The target is the MJ1316 RNA cyclic group end recognition domain-containing protein from the TACK group, possibly a single domain of it.

Target sequence: MGKGRVAEIISEMLYKPGERPEDYEIIFISRDERGNTEVVRGDEIRALHDRIIVRGREIPHHRIVEIRRRGIVLWKK

Starting antibody Fv, numbered sequentially along each chain: VH: EVQLVESGGGLVQPGGSLRLSCAASGFTFRRNEMHWVRQAPGKGLEWVASIFPDGGLTYYADSVKGRFTISADTSKNTAYLQMNSLRAEDTAVYYCARKPWTGKNGFDYWGQGTLVTVSS VL: DIQMTQSPSSLSASVGDRVTITCRASQSVLIMFAWYQQKPGKAPKLLIYSASSLYSGVPSRFSGSRSGTDFTLTISSLQPEDFATYYCQQLFSMPLTFGQGTKVEIK

Predicted complex (target, then binder):
């Protein structure tokens, strides 16, 4: 999978000078596909190159539907 | 204080099995990653396996996949490495190490290591 | 797999010297990167986490920096207790991988 806007935002959240991961919220669809979404703060994820790990679960980037920074939507599917 | 203590190493013949234990104290497993890292005599560090005890997600190096199993028992605050079908190239000191769930990208606590020798 | 290439493999230095060890990742690892020190017969010890953050209790003469996929460990004034082997590690992609190590020896 090539670069995506989600991967770029997660990358910036983690290492761009002046960014604080705790200011971010990541909204994703849970594995069961019942339309449920979950929210996690940026400082509560373990980022891998092609997914995030949230509370011991792998969440591929395509399951992420929205990213907010300080309450403002940065990206939405 | 955080401590990790490995045990279960020893001498074993090729094809044999050993189970390593990593007893943890001073922190709760569920907010941490647990890792096994090995070091062959005179060689560098090689990552072997990881577990996220909260949720049970596991990862393995290709060199051990299918032969080794990492697990954790949160009630005993202990991680394990079951090693089957051992080969001479598995001879190493085996360390367990901790990474905090998030925030710090590094293994901040390591055990003292336990030696596994696989020899005829 | 992400390869971590450390340079040099070994070096000789005198007490008081400025020592620089480099590590190159074969692809981006962001700041999921650490430096460790290991002395013979002992477990590795964390020096630098998240590429540039000094771990608690580590002397301030140690520092880490990142430029793209190039990472540097610097010891500003080498002390007798710093003679050891140093390893870099990426923590971004499974399998997690270490550099091959840099042995720092007394000149």
């Amino acid at each position: 999978m090539g670069k995506g806007r989600v991967a770029e935002i997660i990358s910036e959240m983690l290492y761009k000078p002046g960014e604080r991961p705790e200011d971010y919220e990541i909204i994703f669809i849970s594995r069961d596909e019942r339309g449920n979404t979950e929210v996690v703060r940026g400082d509560e994820i373990r980022a891998l190159h092609d997914r995030i790990i949230v509370r011991g679960r792998e969440i591929p980037h395509h399951r992420i539907v929205e990213i907010r920074r300080r309450g403002i939507v940065l990206w939405k599917k | 204080e955080v401590q990790l203590v490995e045990s279960g190493g020893g001498l074993v013949q090729p094809g044999g099995s050993l189970r390593l234990s990593c007893a943890a104290s001073g922190f709760t497993f569920r907010r941490n990653e647990m890792h096994w890292v090995r070091q062959a005599p005179g060689k560098g560090l090689e990552w072997v396996a990881s577990i996220f005890p909260d949720g049970g997600l596991t990862y393995y190096a290709d060199s051990v996949k299918g032969r080794f199993t990492i697990s954790a028992d949160t009630s005993k605050n202990t991680a394990y490495l079951q090693m089957n079908s051992l080969r001479a190239e598995d001879t190493a000191v085996y360390y367990c190490a901790r990474k905090p769930w998030t925030g710090k990208n590094g293994f901040d606590y390591w055990g003292q290591g336990t030696l596994v020798t696989v020899s005829s | 797999d992400i390869q971590m290439t450390q340079s040099p493999s070994s070096l000789s230095a005198s007490v008081g010297d400025r020592v620089t060890i480099t590590c190159r990742a074969s692809q981006s690892v962001l700041i999921m990167f650490a430096w460790y020190q290991q002395k013979p017969g002992k477990a590795p010890k964390l020096l630098i986490y998240s590429a540039s953050s000094l771990y608690s209790g580590v002397p301030s003469r140690f520092s880490g920096s990142r430029s793209g996929t190039d990472f540097t460990l610097t010891i500003s004034s080498l002390q007798p207790e710093d003679f050891a082997t140093y390893y870099c590690q990426q923590l971004f992609s499974m399998p997690l991988t270490f550099g091959q190590g840099t042995k720092v020896e007394i000149k």

All structures and binding outcomes here are computational predictions, untested by experiment.

Under heavy Gly55 to Arg and light Ser93 to Asp, predicted affinity moves sharply downward. Originally, Gly55 in CDR-H2 grazes target Gly56, while Ser93 in CDR-L3 packs against and hydrogen-bonds to target His49. The variant cannot be placed reliably on the target, so the effects of the added bulk and charges are unresolved.

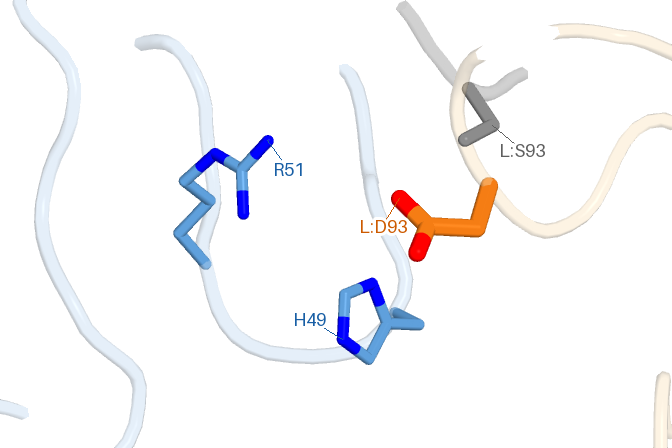
Light Ser93 to Asp near target His49 and Arg51, with the old side chain gray, the new one orange and target residues blue. In every panel, a dashed line is a polar contact in that particular model; only those that persist from model to model count as bonds in the text.

Heavy Glu33 to Gln and heavy Trp101 to Tyr, both within the binding region, strongly disfavor predicted binding. In the incumbent, still the starting design, Glu33 in CDR-H1 forms a salt bridge with target Arg46. Trp101 in CDR-H3 lies against target Glu44, Val54 and Arg55 and hydrogen-bonds to the Glu44 backbone. The variant's placement is again uncertain, and either the lost charge or the smaller ring could be responsible.

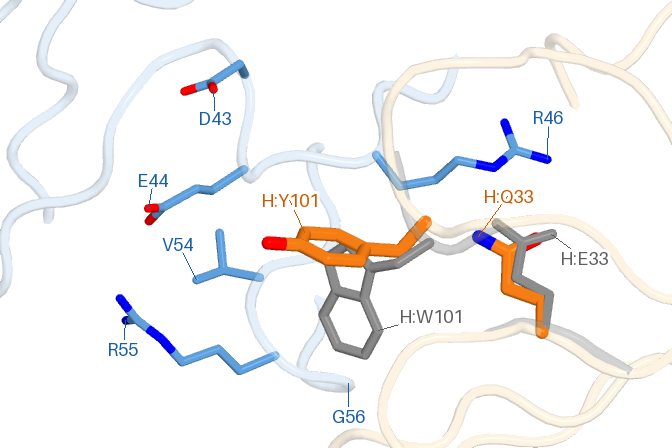
Heavy Trp101 to Tyr and Glu33 to Gln, overlaid on the earlier pose, with target Asp43, Glu44, Arg46 and Val54 to Gly56.

On the matter of light Leu30 to Ile and light Phe92 to Gly, predicted binding improves. Leu30 in CDR-L1 touches target Ser11, whereas Ile30 also reaches Ala7, Glu8 and His49. Gly92 in CDR-L3 gives up the phenyl ring's packing on target Ala47, Leu48 and His49 but keeps the backbone hydrogen bond to His49. The pose shifts, bringing heavy Thr102 onto target Leu14 and breaking the heavy Glu33 salt bridge. Removing the ring may let the light chain settle against the target helix, though the edits are not tested separately. This design becomes the incumbent.

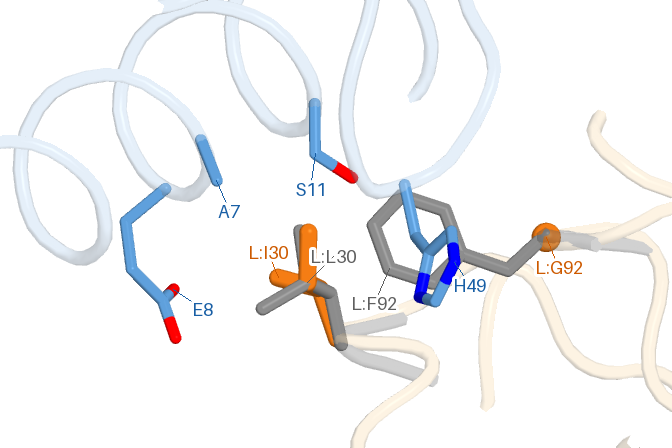
Light Leu30 to Ile and Phe92 to Gly, with the old binder overlaid on the new pose, beside target Ala7, Glu8, Ser11 and His49.

In terms of binding the target, light Met32 to Ser and light Ser50 to Thr are predicted to make the binder far inferior to the incumbent. Met32 in CDR-L1 spans target Ser11 and Tyr15 on the helix and Ala47 to His49 alongside, while serine makes no lasting contact. Thr50 in CDR-L2 still touches target Tyr15 but lacks the hydrogen bond from Ser50 to its backbone. A long, flexible, nonpolar side chain probably suits the gap at position 32.

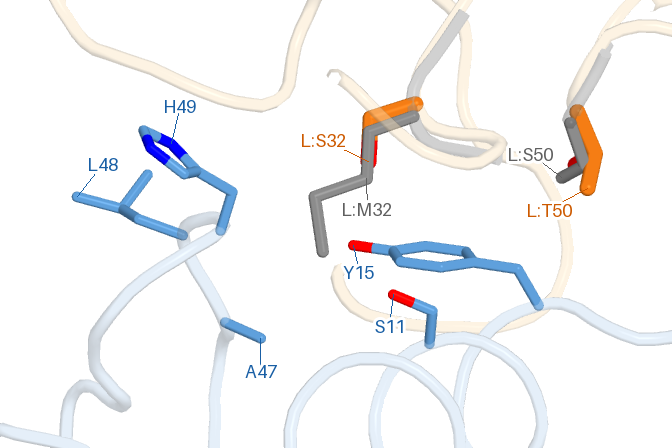
Light Met32 to Ser and Ser50 to Thr beside target Ser11, Tyr15, Ala47, Leu48 and His49.

What is modeled next is heavy Tyr59 to Trp with light Ile31 to Val, and it appears to impair binding. Position 59 in CDR-H2, deprived of its hydroxyl, trades a hydrogen bond to target Glu58 for packing on Ile53. Ile31 in CDR-L1 covers target Ser11, Tyr15 and Lys16, but the shorter valine retains only Tyr15. Both losses plausibly contribute.

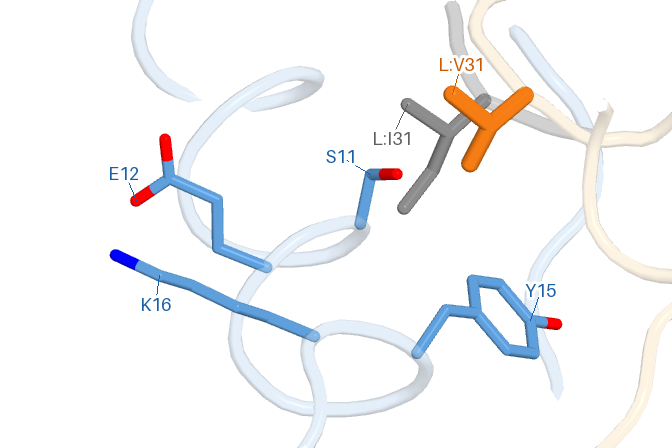
Light Ile31 to Val beside target Ser11, Glu12, Tyr15 and Lys16.

Under heavy Trp101 to Lys and heavy Thr102 to Gly, computed affinity falls steeply. In the incumbent's pose, Trp101 rests on target Glu44, Ile45 and Arg46 and hydrogen-bonds to the Ile45 backbone. Lysine offers only a bond to the target Asp43 backbone. Thr102 packs on target Leu14 and Pro21, whereas glycine just brushes Leu14, and neighboring heavy Gly103 loses its backbone bond to that residue. CDR-H3 seems to need this packing surface.

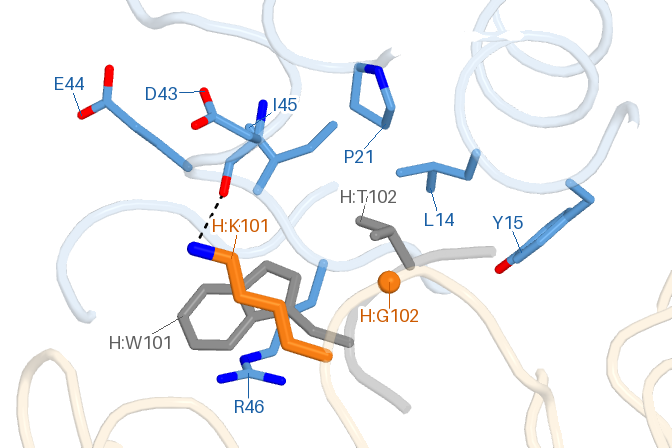
Heavy Trp101 to Lys and Thr102 to Gly among target Leu14, Tyr15, Pro21 and Asp43 to Arg46.

Heavy Lys104 to His together with light Ile30 to Gly disfavors binding in the prediction. Either residue at position 104 in CDR-H3 only skims target Tyr15. Gly30, however, abandons the isoleucine's contacts with target Ala7, Glu8, Ser11 and His49, making lost packing the likelier explanation.

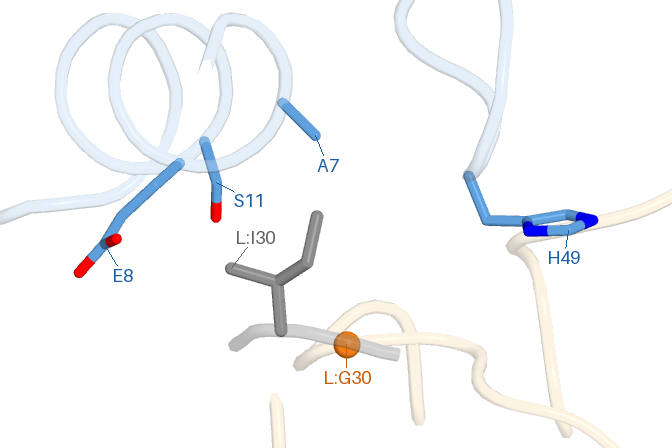
Light Ile30 to Gly beside target Ala7, Glu8, Ser11 and His49.

With heavy Tyr59 to Arg and light Tyr49 to Val, predicted binding suffers greatly. Arg59 turns the hydrogen bond with target Glu58 into a salt bridge, but heavy Phe52 and Leu57 come off target Ile53. Light Tyr49, a framework residue, packs on target Pro17, a contact valine does not sustain. The new charge pair apparently cannot offset the lost nonpolar contacts.

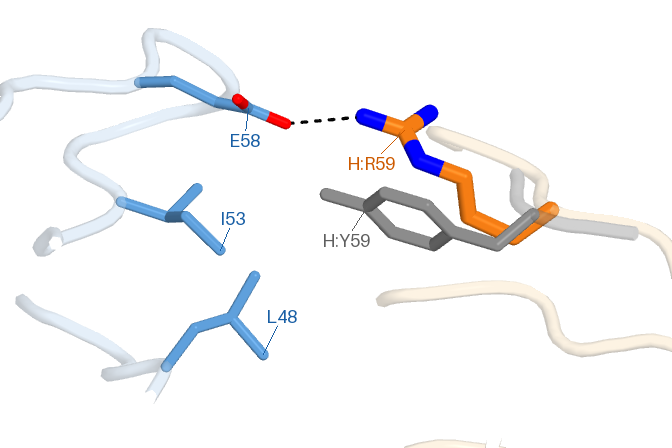
Heavy Tyr59 to Arg near target Leu48, Ile53 and Glu58.

As regards binding, heavy Pro53 to Leu and light Ile31 to Pro presumably leave the binder far below the incumbent. Pro53 in CDR-H2 has marginal contact with target Arg46, and leucine has none that persists. Pro31 merely grazes target Ser11, surrendering Tyr15 and Lys16, and light Ser28 loses its backbone bond to target His49. Removing one proline and adding another may also reshape both loops.

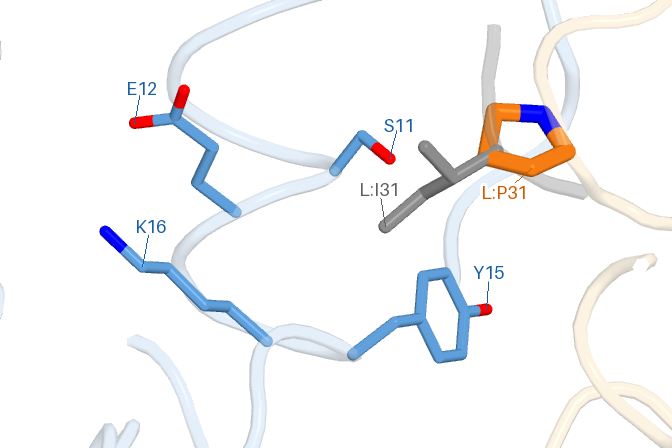
Light Ile31 to Pro beside target Ser11, Glu12, Tyr15 and Lys16.

Modeled here are heavy Glu33 to Asp and light Ser28 to Asn, which appear to enhance binding. Glu33 scarcely reaches target Arg46 in the incumbent, while Asp33 forms a salt bridge with it. Asn28 in CDR-L1 keeps the serine's backbone bond to target His49. Elsewhere, heavy Tyr59 gains packing on target Glu58 and heavy Trp101 releases Ile45. The shorter acid may fit the shifted pose better, but the bridge alone is an incomplete explanation, since Glu33 regains it in several poorer designs. Both edits pass into the new incumbent.

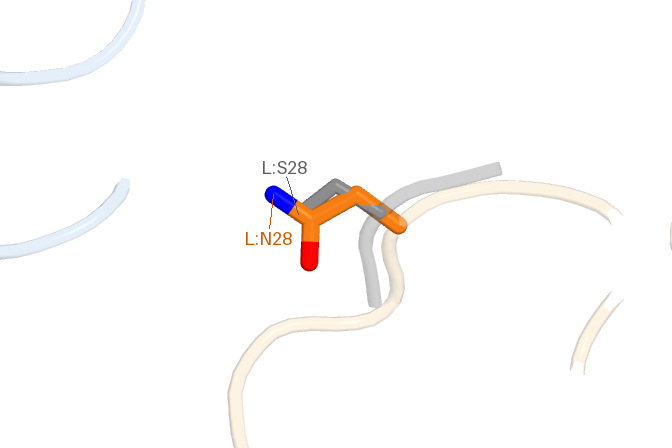
Light Ser28 to Asn, with no target residue near enough to be drawn.

Under heavy Trp101 to Lys and light Ile30 to Lys, predicted affinity drops markedly. Lys101 keeps the tryptophan's contact with target Arg46 but loses Glu44 and sets a positive charge beside the arginine, which is probably unfavorable. Lys30 holds target Ala7 and Ser11 but loses His49. A new salt bridge from light Arg66 to target Glu8 does not rescue the design.

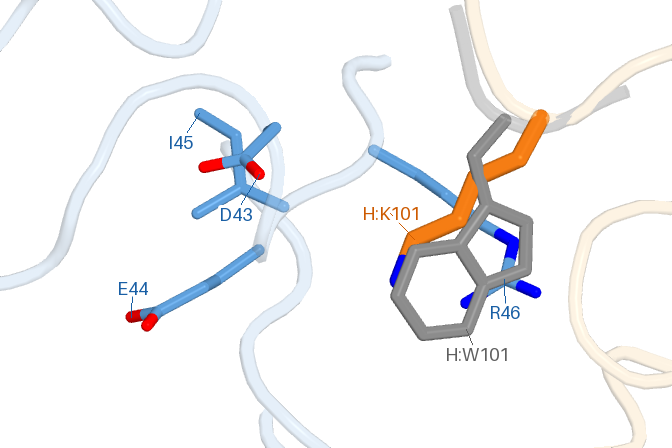
Heavy Trp101 to Lys beside target Asp43, Glu44, Ile45 and Arg46.

Heavy Arg31 to Lys and heavy Gly103 to Ser, in CDR-H1 and CDR-H3, disfavor modeled binding. Lys31 preserves the hydrogen bond to the target Asp43 backbone, adds a salt bridge to Asp43 and avoids the arginine's proximity to positively charged target Arg41. Ser103 retains the backbone bond to target Leu14. These contacts do not explain the decline, which may instead reflect light Ile30 leaving target Ser11 and light Ile31 leaving Ser11 and Tyr15.

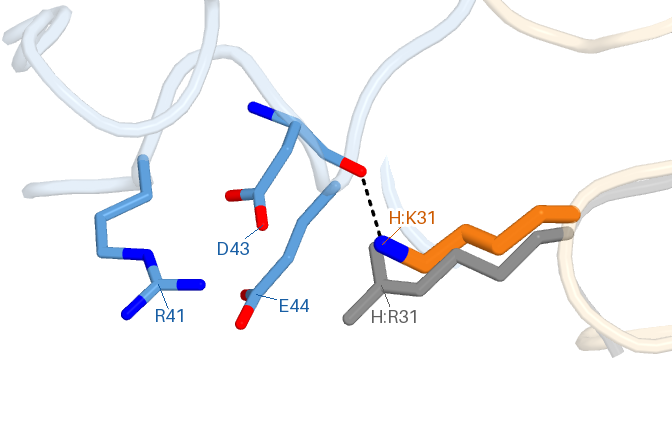
Heavy Arg31 to Lys near target Arg41, Asp43 and Glu44.

In the case of heavy Arg31 to Ser and light Ile31 to Tyr, predicted binding suffers severely. Serine loses the arginine's bond to the target Asp43 backbone. Tyrosine touches target Ser11 but not Tyr15 or Lys16, and its neighbors, light Ile30 and Met32, both lose Ser11. Taken with the valine and proline designs, this suggests that the site suits isoleucine's particular shape.

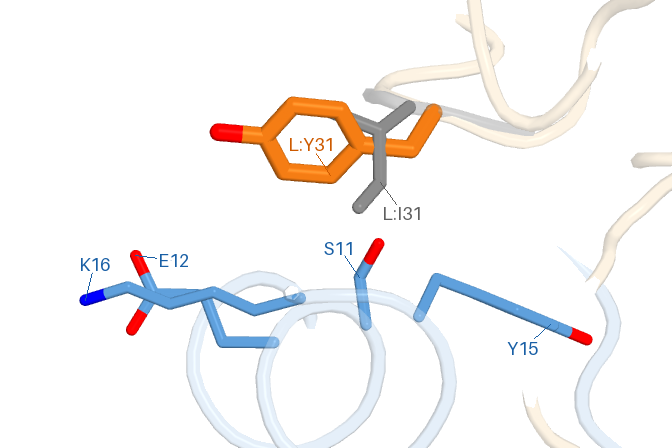
Light Ile31 to Tyr beside target Ser11, Glu12, Tyr15 and Lys16.

For binding to the target, heavy Asn105 to Val and light Gly92 to Met are expected to make the binder much weaker than the incumbent. Val105 in CDR-H3 packs on target Tyr15 as asparagine does. Met92 keeps the backbone bond to target His49 and adds packing there, yet light Asn28 loses its own bond to His49 and heavy Thr102 leaves target Leu14. Bulk at position 92 may hinder close seating, consistent with the earlier gain when phenylalanine was removed.

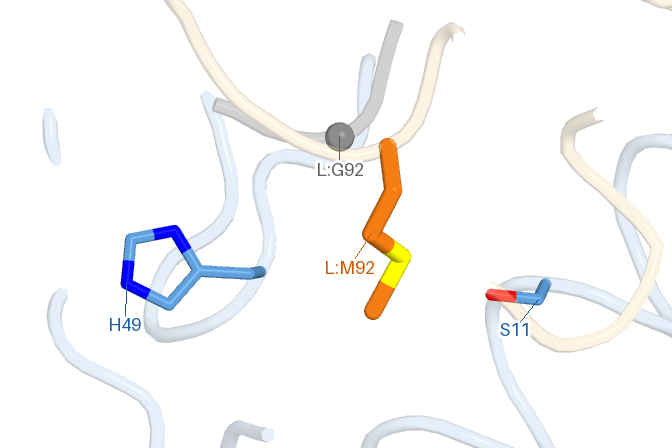
Light Gly92 to Met near target Ser11 and His49.

The model with heavy Asp54 to Thr and heavy Tyr59 to Ala appears to have greatly impaired binding. Position 54 in CDR-H2 exchanges a salt bridge with target Arg46 for a backbone hydrogen bond. Ala59 loses both the bond and the packing with target Glu58, and heavy Phe52 disengages from target Ile53. The edits likely loosen this loop's hold on the target strands.

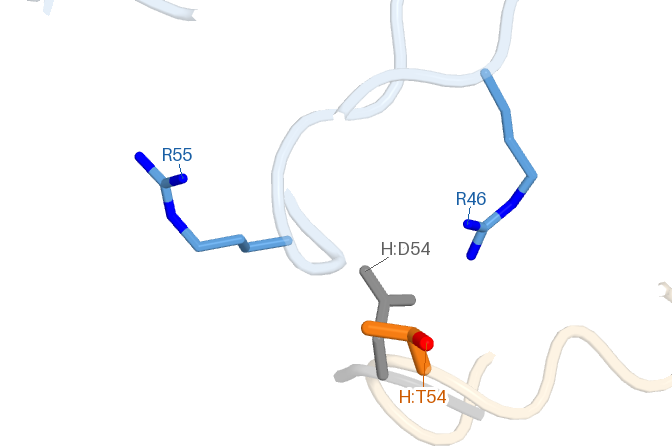
Heavy Asp54 to Thr near target Arg46 and Arg55.

The best design overall carries heavy Glu33 to Asp with light Ser28 to Asn, Leu30 to Ile and Phe92 to Gly. Its interface is modeled with confidence, and it is predicted to bind far better than the starting design.

Final sequence: VH: EVQLVESGGGLVQPGGSLRLSCAASGFTFRRNDMHWVRQAPGKGLEWVASIFPDGGLTYYADSVKGRFTISADTSKNTAYLQMNSLRAEDTAVYYCARKPWTGKNGFDYWGQGTLVTVSS VL: DIQMTQSPSSLSASVGDRVTITCRASQNVIIMFAWYQQKPGKAPKLLIYSASSLYSGVPSRFSGSRSGTDFTLTISSLQPEDFATYYCQQLGSMPLTFGQGTKVEIK

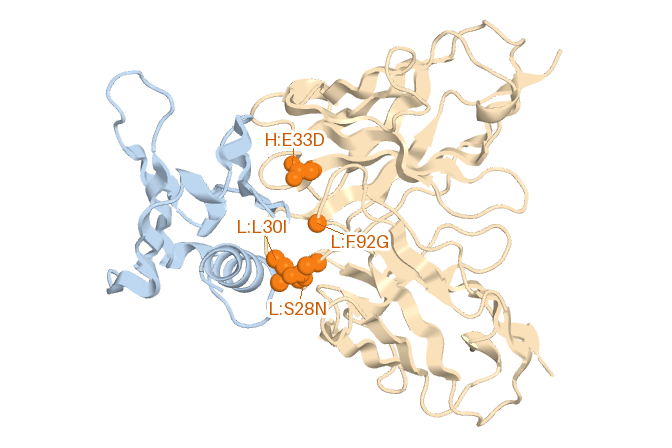
The final complex, with the target pale blue, the binder pale orange and side chains that differ from the start as orange spheres.

The predictions favor close nonpolar packing along the target helix from Ala7 to Tyr15 and the neighboring Ala47 to His49 segment. Light Ile30, Ile31 and Met32 supply it, while light Gly92 bonds to His49 through its backbone without adding bulk. Light Tyr49 covers target Pro17, light Ser50 bonds to the Tyr15 backbone, and heavy Thr102 and Gly103 hold Leu14. Around target Arg46, the favored arrangement has acids at heavy 33 and 54 and aromatic rings at heavy 52 and 101. Heavy Phe52 and Leu57 cover target Ile53, and tyrosine at heavy 59 offers Glu58 both packing and a hydrogen bond.

Because the edits come in pairs, these individual preferences are inferences. The predictions argue against shrinking the CDR-L1 hydrophobic residues, enlarging light 31 or 92, placing a positive charge at heavy 101, and accepting a new salt bridge at the expense of established packing.